# Editing an antibody against an HSP90-like ATPase domain

The target is a histidine kinase/HSP90-like ATPase domain-containing protein from a Thermoleophilaceae bacterium.

Target sequence: MSAQPELIDLDAPLAGDFLAVVRLIIGGIAERVDFAFEEIDDLQLAVERLLAEAGTEGTVHLRFEVRDEAIRAHVGPLDERAVAHALRDGDAPLGELTLGRILTTVVDSFGVEDAGKDQIVVRLDKRRGWA

Starting antibody Fv, with each chain numbered sequentially: VH: EVQLVESGGGLIQPGGSLRLSCAASGLNVGDYGMSWVRQAPGKGLEWVSVINARGRTGYADSVKGRFTISRDNSKNTLYLQMNSLRAEDTAVYYCARLNPFGHSWGQGTLVTVSS VL: DIQMTQSPSSLSASVGDRVTITCQASQDIFGYHNWYQQKPGKAPKLLIYDENKLNTGVPSRFSGSGSGTDFTFTISSLQPEDIATYYCQQKMFRESTFGQGTRLEIK

Modelled complex:
């Protein structure tokens, strides 16, 4: 796991059908790493739910670090107040499907990086399962 | 309020088996990644095992093949089955959710492995 | 497993001192680095997550920094209630590793 990852960078508008294009791009990247169908769906859902927090205006930057057995996605910049609160699920009613619960279910790890005043980039890590 | 309560610890001879339980309230154990972490008397923390929301598991090298993490969602309980116990497994065992966006620990249960 | 090495293993300091503890990972952990405080007879408490983020309710005298493999935990002005053992942790994927701990005492 010491090899340098392949990097794929994408600046994308948030309007229109671009989210469908992002989904296709994630699918292609994950298939190249031999992710199972369920793992591809999981990563697509994680990114789509984070992009839902970005609204419908402007652009977002997506960076994918692609390794032999894992993909790390960087999604942002996103509004820190909206996203950081949504990632914490301690205040939500028991059993509610929150952003934090979704990410905990569909990715192996996630975290945040500062991206300037009141903005963050969310990191998502998905490792290929084994047969 | 999240509460995690471990039980099932005790004194056991080397080579024996023991099952630890972690009863949860304030969260559903099936919704999140849940971990076992242990601490030998006077020593540091050692991560032992995790089970994620999809049921996939991970283990520390020191326990692979001997310990099995599992859960029963109908009882909202996490388990650690410990087989082929050794003296170096002597520790307080904590049940924990280690995610920083919903972090919690139990109070621990002591397992002593001694002849 | 990823090895986490803390330094020092113990230290003594006076109230009001600046305290620094370091942690080195055996490989890049991509920012999934945490710091914990544990008082005798108690479960650990998460202080710092993702290198430098304060957990809810943690006093601002605690801070973290670092990147890649090298991480630093700082108490800007030591208080009597800060007597504890401190642990670093990596939690990059499903697996995790703790450092061996640093015992902090007041002179």
């Amino acid at each position: 796991m010491s090899a340098q990852p392949e990097l794929i960078d994408l600046d994308a508008p948030l309007a229109g059908d671009f989210l469908a294009v992002v989904r296709l791009i994630i699918g292609g990247i994950a298939e190249r790493v031999d992710f199972a169908f369920e793992e591809i769906d999981d990563l697509q859902l994680a990114v789509e739910r984070l992009l839902a927090e970005a609204g419908t205006e402007g652009t977002v930057h997506l960076r994918f670090e692609v390794r032999d057995e894992a993909i790390r996605a960087h999604v942002g910049p996103l509004d820190e107040r909206a996203v950081a609160h949504a990632l914490r699920d301690g205040d939500a009613p028991l059993g509610e499907l929150t952003l934090g619960r979704i990410l905990t279910t569909v990715v192996d790890s996630f975290g945040v990086e500062d991206a300037g005043k009141d903005q963050i980039v969310v990191r998502l890590d998905k490792r290929r399962g084994w047969a | 309020e999240v509460q995690l309560v471990e039980s099932g610890g005790g004194l056991i001879q080397p080579g024996g088996s023991l099952r630890l339980s972690c009863a949860a309230s304030g969260l559903n154990v099936g919704d999140y990644g849940m971990s076992w972490v242990r601490q030998a008397p006077g020593k540091g923390l050692e991560w032992v095992s995790v089970i994620n929301a999809r049921g996939r598991t991970g283990y520390a090298d020191s326990v692979k093949g001997r310990f099995t993490i599992s859960r029963d969602n109908s009882k909202n309980t996490l388990y650690l089955q410990m087989n082929s116990l050794r003296a170096e497994d002597t520790a307080v065992y904590y049940c924990a959710r280690l995610n920083p966006f919903g972090h919690s620990w139990g109070q621990g249960t002591l397992v002593t492995v001694s002849s | 497993d990823i090895q986490m090495t803390q330094s020092p293993s113990s230290l003594s300091a006076s109230v009001g001192d600046r305290v620094t503890i370091t942690c080195q990972a055996s490989q890049d952990i991509f920012g999934y680095h945490n710091w914990y405080q544990q008082k005798p007879g108690k479960a650990p408490k998460l202080l710092i997550y993702d290198e430098n983020k304060l957990n809810t309710g943690v006093p601002s005298r605690f801070s973290g920094s670092g990147s890649g493999t090298d991480f630093t935990f700082t108490i800007s002005s030591l208080q009597p209630e800060d007597i504890a053992t401190y642990y670093c942790q990596q939690k990059m994927f499903r697996e995790s590793t703790f450092g061996q701990g640093t015992r902090l005492e007041i002179k």

All structures and binding outcomes here are computed predictions, with nothing measured.

## Step 1: Heavy 100, light 32 and light 49

Problem: Is predicted binding worse with heavy proline 100 to isoleucine, light tyrosine 32 to aspartate and light tyrosine 49 to tryptophan?

Solution: Yes, worse than the starting design. Originally, heavy Pro100's backbone and light Tyr49 both hydrogen-bond to target Arg88, while light Tyr32 packs against target Ser109, Phe110 and Asp125. The variant cannot be placed reliably on the target, and no single edit can be blamed.

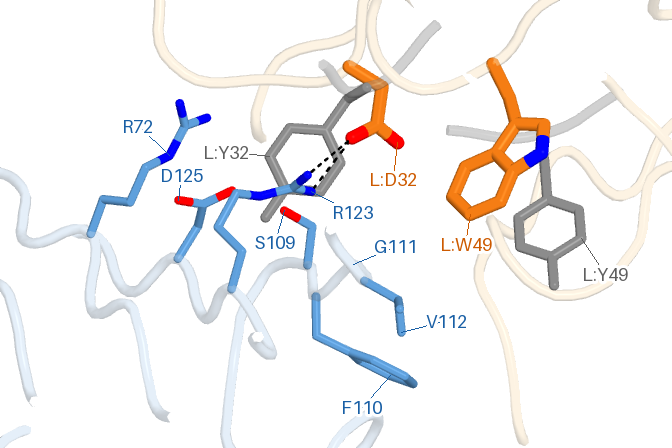
Light tyrosine 32 to aspartate and tyrosine 49 to tryptophan near target Phe110 and Asp125, with old side chains gray, new ones orange and target residues blue. Here and below, any dashes link polar atoms that lie close in one sampled model; the text follows the consensus of the predictions, so the two can differ.

## Step 2: Heavy 100, light 32 and light 93

Problem: Should heavy proline 100 to threonine, light tyrosine 32 to proline and light phenylalanine 93 to leucine weaken binding?

Solution: Yes, predicted binding is far worse. Light Phe93, in CDR-L3, normally rests against target Asp108 and Asp125. Removing two aromatic rings that share Asp125 may be costly, but the edits are confounded and the new pose is uncertain.

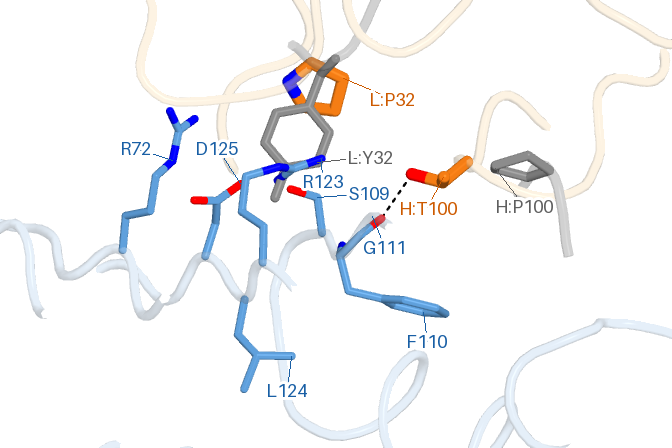
Light tyrosine 32 to proline and heavy proline 100 to threonine, with target Ser109, Phe110 and Asp125.

## Step 3: Heavy 100

Problem: Is heavy proline 100 to glycine neutral for binding?

Solution: No, it is predicted to be very detrimental, and no dependable pose emerges. Glycine could make the same backbone hydrogen bond to target Arg88, so proline's value may lie in holding CDR-H3 in shape.

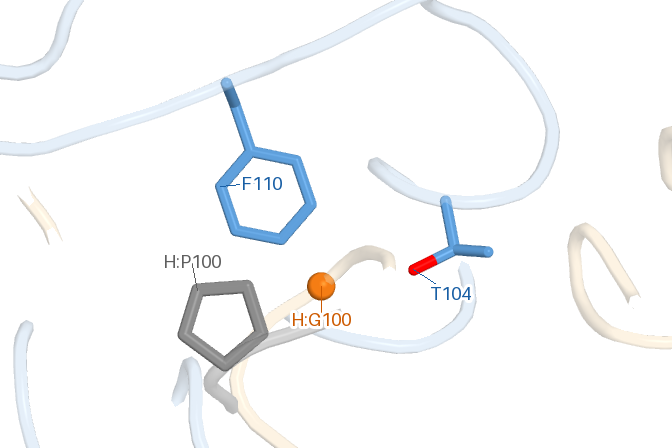
Heavy proline 100 to glycine, overlaid on the earlier pose beside target Thr104 and Phe110.

## Step 4: Light 30, 32 and 49

Problem: Do light phenylalanine 30 to methionine, tyrosine 32 to leucine and tyrosine 49 to alanine make a stronger binder?

Solution: No, a much weaker one is predicted. Light Phe30, in CDR-L1, lies against target Arg67 and Arg72. Three rings disappear together, along with both tyrosine hydroxyls, and without a trustworthy pose their contributions cannot be separated.

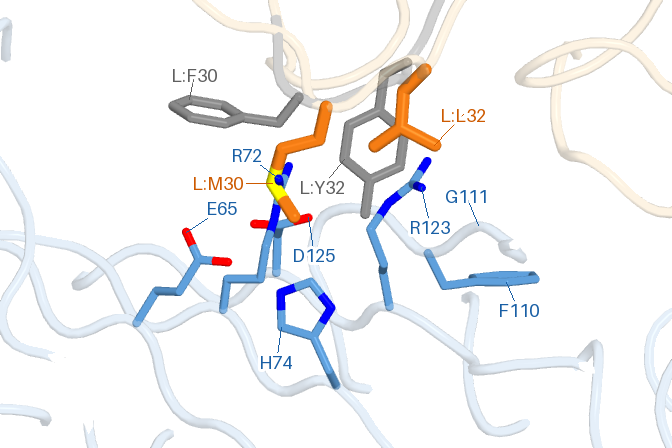
Light tyrosine 32 to leucine and phenylalanine 30 to methionine, overlaid on the earlier pose near target Arg72, Phe110 and Asp125.

## Step 5: Light 32

Problem: Is light tyrosine 32 to valine likely to reinforce the interaction?

Solution: No, it likely undermines it severely. Tyrosine both covers the target strand at Ser109 and Phe110 and hydrogen-bonds to target Asp125. Valine is shorter and has no hydroxyl, so it probably fails at both jobs, though its placement is unresolved.

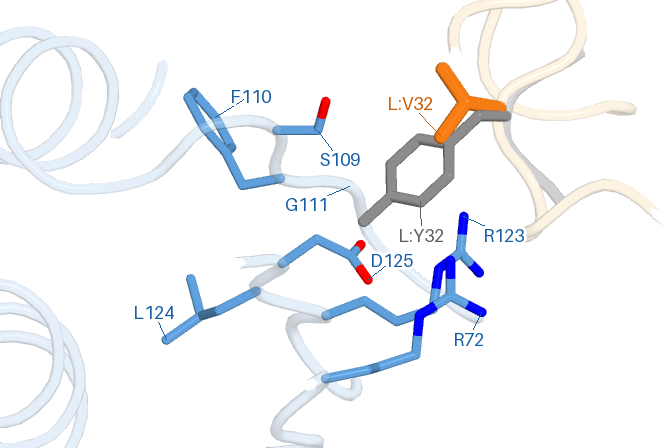
Light tyrosine 32 to valine, overlaid on the earlier pose with target Ser109, Phe110 and Asp125.

## Step 6: Heavy 101, light 49 and light 50

Problem: Is binding worse with heavy phenylalanine 101 to asparagine, light tyrosine 49 to arginine and light aspartate 50 to leucine?

Solution: Yes, far worse in the prediction, with no convincing pose. Heavy Phe101 normally nestles against target Leu87, Arg88 and Phe110, and light Asp50 hydrogen-bonds to target Val112's backbone. Asparagine offers little hydrophobic surface, leucine's side chain cannot hydrogen-bond, and arginine could repel target Arg88. Any of these might contribute.

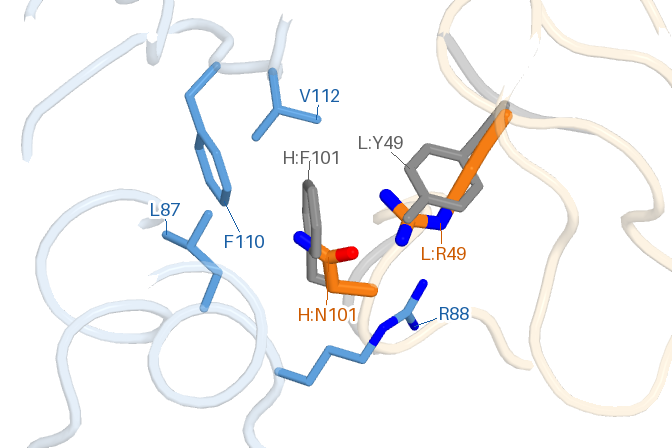
Heavy phenylalanine 101 to asparagine and light tyrosine 49 to arginine, overlaid on the earlier pose near target Leu87, Arg88 and Phe110.

## Step 7: Heavy 53

Problem: Should heavy alanine 53 to glycine bind less well than the best design so far?

Solution: Yes, it is expected to bind worse. Alanine's methyl group, in CDR-H2, touches target Thr105. Glycine removes it and may loosen the loop, although the variant's pose is too uncertain to tell.

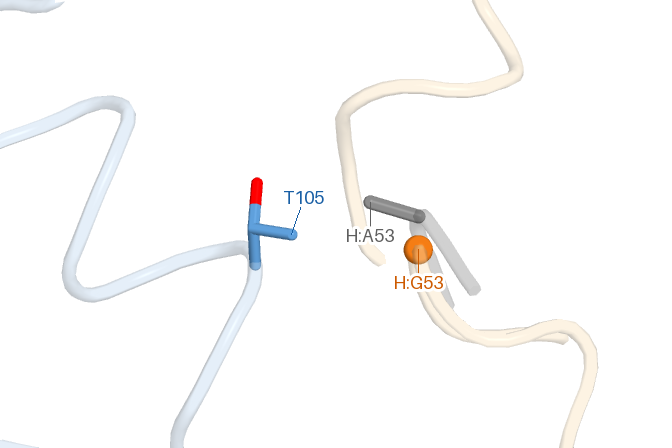
Heavy alanine 53 to glycine beside target Thr105.

## Step 8: Light 32

Problem: Is light tyrosine 32 to arginine a neutral change?

Solution: No, it is predicted to be detrimental, though less so than valine. Arginine could in principle pair with target Asp125, but no reliable pose supports that. Length and polarity apparently cannot replace tyrosine's ring and hydroxyl.

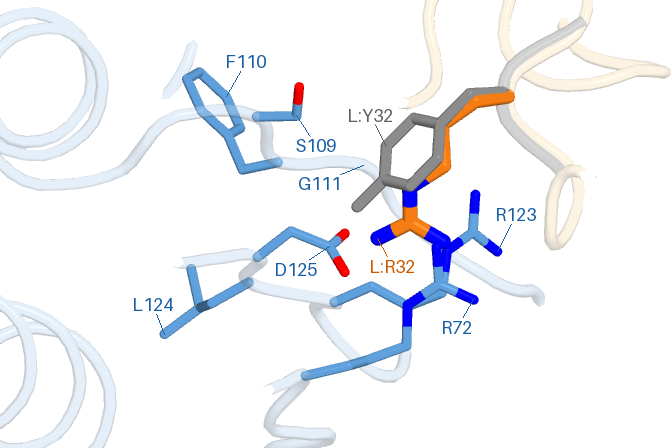
Light tyrosine 32 to arginine, overlaid on the earlier pose near target Phe110, Arg123 and Asp125.

## Step 9: Heavy 101

Problem: Does heavy phenylalanine 101 to tryptophan give a stronger binder?

Solution: No, the modelled binder is far weaker and has no well-defined pose. Tryptophan is still aromatic, but may be too bulky for the space among target Leu87, Arg88 and Phe110.

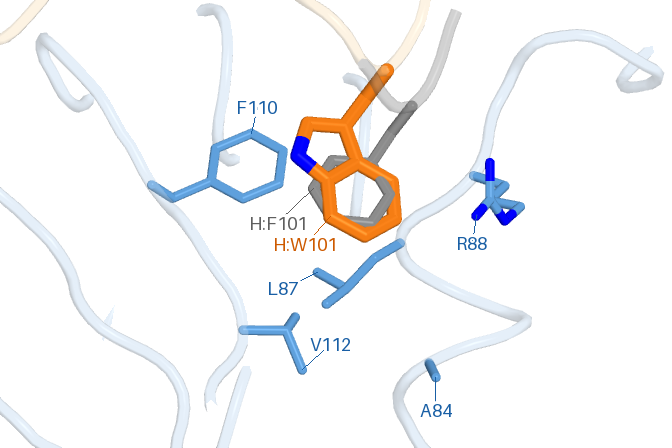
Heavy phenylalanine 101 to tryptophan among target Leu87, Arg88, Phe110 and Val112.

## Step 10: Heavy 33

Problem: Is heavy glycine 33 to tyrosine likely to reinforce the interaction?

Solution: Yes, it is likely reinforced. Glycine, in CDR-H1, only grazes target Thr104. Tyrosine packs against target Val107, Asp108 and Trp130, and hydrogen-bonds to Asp108 and the Val107 backbone. It appears to fill unused space while finding polar partners, outweighing some contacts that light Phe30 loses. This variant becomes the best design so far.

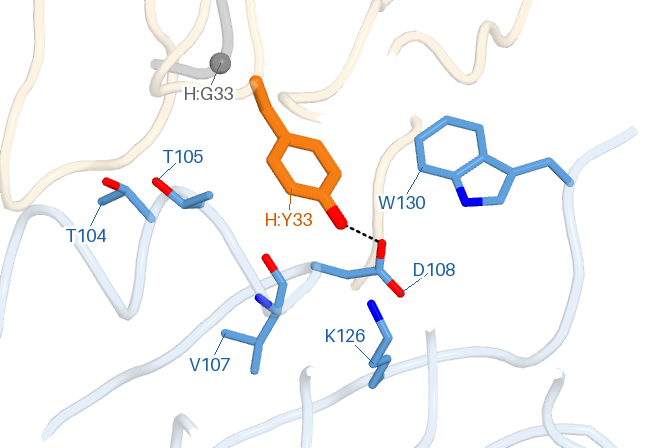
Heavy glycine 33 to tyrosine with target Thr104, Val107, Asp108 and Trp130.

## Step 11: Heavy 56, light 30 and light 94

Problem: Is binding worse with heavy arginine 56 to asparagine, light phenylalanine 30 to aspartate and light arginine 94 to tryptophan?

Solution: No, it is predicted to be better. Light Asp30 adds a salt bridge to target Arg72, where phenylalanine packed, despite sitting near target Glu65. Light Trp94 gives up arginine's salt bridge to target Asp108 but escapes a like-charge encounter with target Arg127. Heavy Asn56 loses a salt bridge to target Glu38. Both Trp94 and Asn56 keep contact with target Trp130.

Better charge matching may explain the gain, but the credit belongs to the set, and all three edits carry forward.

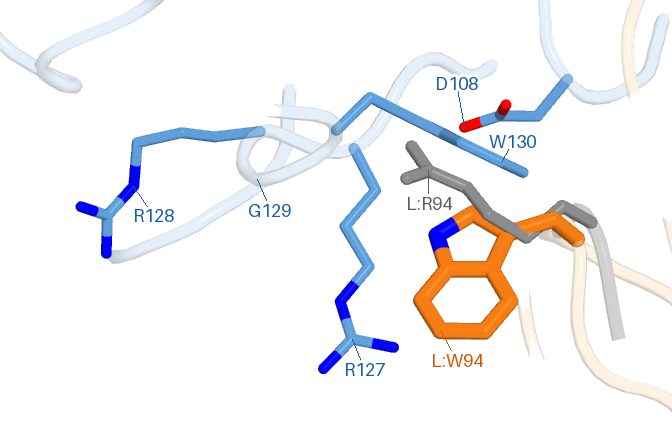
Light arginine 94 to tryptophan near target Asp108, Arg127 and Trp130.

## Step 12: Light 29

Problem: Should light isoleucine 29 to phenylalanine bind worse than the best design so far?

Solution: No, it should bind better, according to the prediction. Neither residue makes lasting contact with the target, so the effect is probably indirect, perhaps a reshaping of CDR-L1. Nearby, light Asp30 gains a salt bridge to target Arg67 and light Tyr32 reaches target Gly111, while heavy Tyr33 loses some contacts, including its hydrogen bond to target Asp108. The edit is kept.

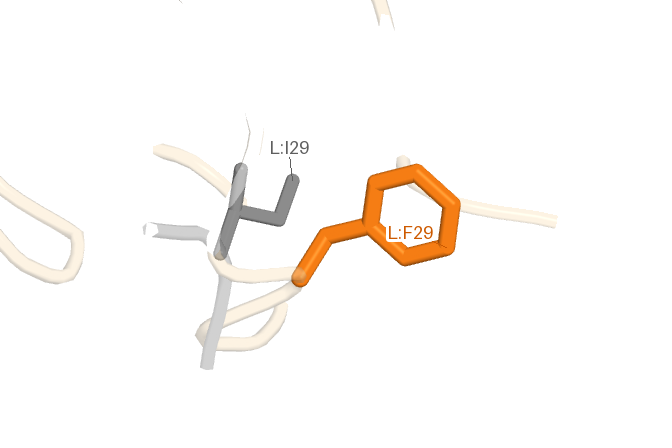
Light isoleucine 29 to phenylalanine, with no target residue close enough to draw.

## Step 13: Heavy 53, heavy 56 and light 50

Problem: Are heavy alanine 53 to glutamine, heavy asparagine 56 to isoleucine and light aspartate 50 to threonine neutral together?

Solution: No, they are predicted to be highly detrimental. Heavy Gln53 gains a hydrogen bond to target Thr105's backbone, and heavy Ile56 packs more closely on target Trp130. However, light Thr50 loses aspartate's hydrogen bond to target Val112, and CDR-H1 loses contacts with target Asp89, Leu94 and Arg101. The losses seem to dominate, though no edit is isolated.

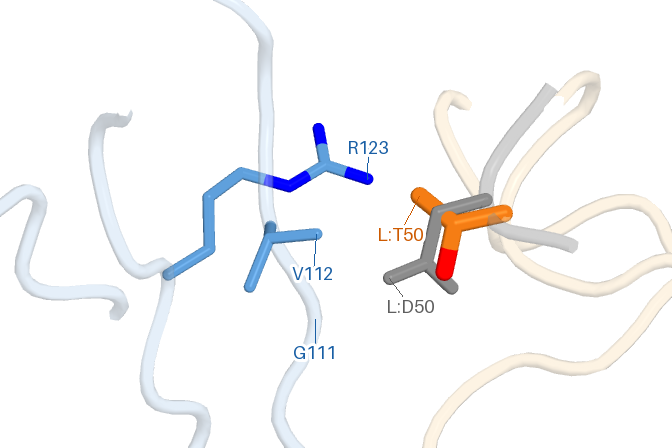
Light aspartate 50 to threonine beside target Gly111, Val112 and Arg123.

## Step 14: Heavy 58

Problem: Does heavy glycine 58 to leucine make a stronger binder?

Solution: No, a far weaker one is predicted. Glycine has no consistent target contact, whereas leucine packs against target Trp130. Meanwhile, light Trp94 trades target Phe110 for Trp130, and heavy Asn28 leaves target Leu94. The extra bulk may disturb better packing nearby.

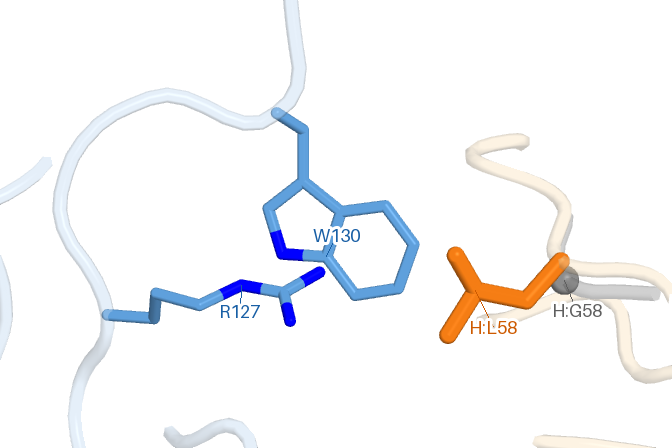
Heavy glycine 58 to leucine near target Arg127 and Trp130.

## Step 15: Heavy 56, heavy 99 and light 32

Problem: Are heavy asparagine 56 to serine, heavy asparagine 99 to aspartate and light tyrosine 32 to aspartate likely to reinforce the interaction?

Solution: No, they likely undermine it badly, and the pose becomes uncertain. Both asparagines only brush the target, but light Tyr32 now packs against target Ser109, Phe110, Gly111, Arg123 and Asp125. Its replacement is a plausible culprit, given the earlier single edits and possible repulsion from Asp125, but is not isolated here.

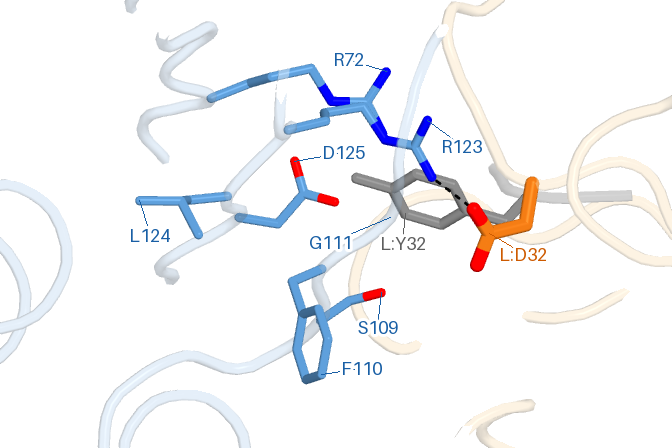
Light tyrosine 32 to aspartate with target Phe110, Arg123 and Asp125.

## Step 16: Light 51

Problem: Is binding worse with light glutamate 51 to leucine?

Solution: Yes, the computed binding is far worse. Glutamate, in CDR-L2, forms a salt bridge with target Arg123, while leucine finds no stable partner. Light Lys53 also loses its salt bridge to target Glu80. CDR-H1 gains some contacts, but these apparently cannot replace the charge pairs.

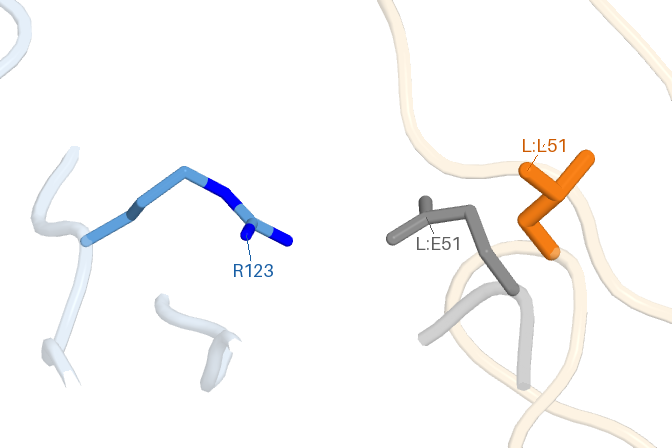
Light glutamate 51 to leucine beside target Arg123.

## What this target wants

The best design overall comes from step 12. It carries heavy Tyr33 and Asn56 with light Phe29, Asp30 and Trp94, and is predicted to bind far better than the start, through a confidently modelled interface.

Final sequence: VH: EVQLVESGGGLIQPGGSLRLSCAASGLNVGDYYMSWVRQAPGKGLEWVSVINARGNTGYADSVKGRFTISRDNSKNTLYLQMNSLRAEDTAVYYCARLNPFGHSWGQGTLVTVSS VL: DIQMTQSPSSLSASVGDRVTITCQASQDFDGYHNWYQQKPGKAPKLLIYDENKLNTGVPSRFSGSGSGTDFTFTISSLQPEDIATYYCQQKMFWESTFGQGTRLEIK

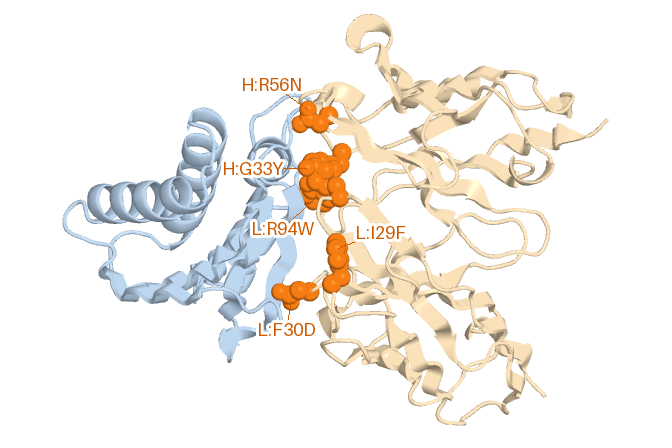
The final complex, with the target pale blue, the binder pale orange and the side chains that differ from the start as orange spheres.

The predictions favor well-fitted aromatic rings along the target's stretch from Thr104 to Val112. Light Tyr32 covers target Ser109 to Gly111 and hydrogen-bonds to target Asp125. Heavy Phe101 fits against target Leu87, Arg88 and Phe110, and heavy Tyr33 reaches target Thr104 and Val107. Light Phe93 and Trp94 also pack here, with Trp94 now spanning target Thr104 and Asp108 to Phe110.

Around these rings, the predictions favor complementary charges. Light Asp30 meets target Arg67 and Arg72, light Glu51 meets target Arg123, and light Lys53 meets target Glu80 and Asp114. Heavy Asp31, Arg54 and Arg97 pair with target Arg101, Asp42 and Asp89, respectively. Heavy Pro100 and light Phe29 seem to help by shaping their loops.

The predictions argue against replacing light Tyr32 or Glu51, putting glycine at heavy 53 or 100, and adding bulk at heavy 58 or 101. An added contact appears to help only when it is worth more than those it displaces.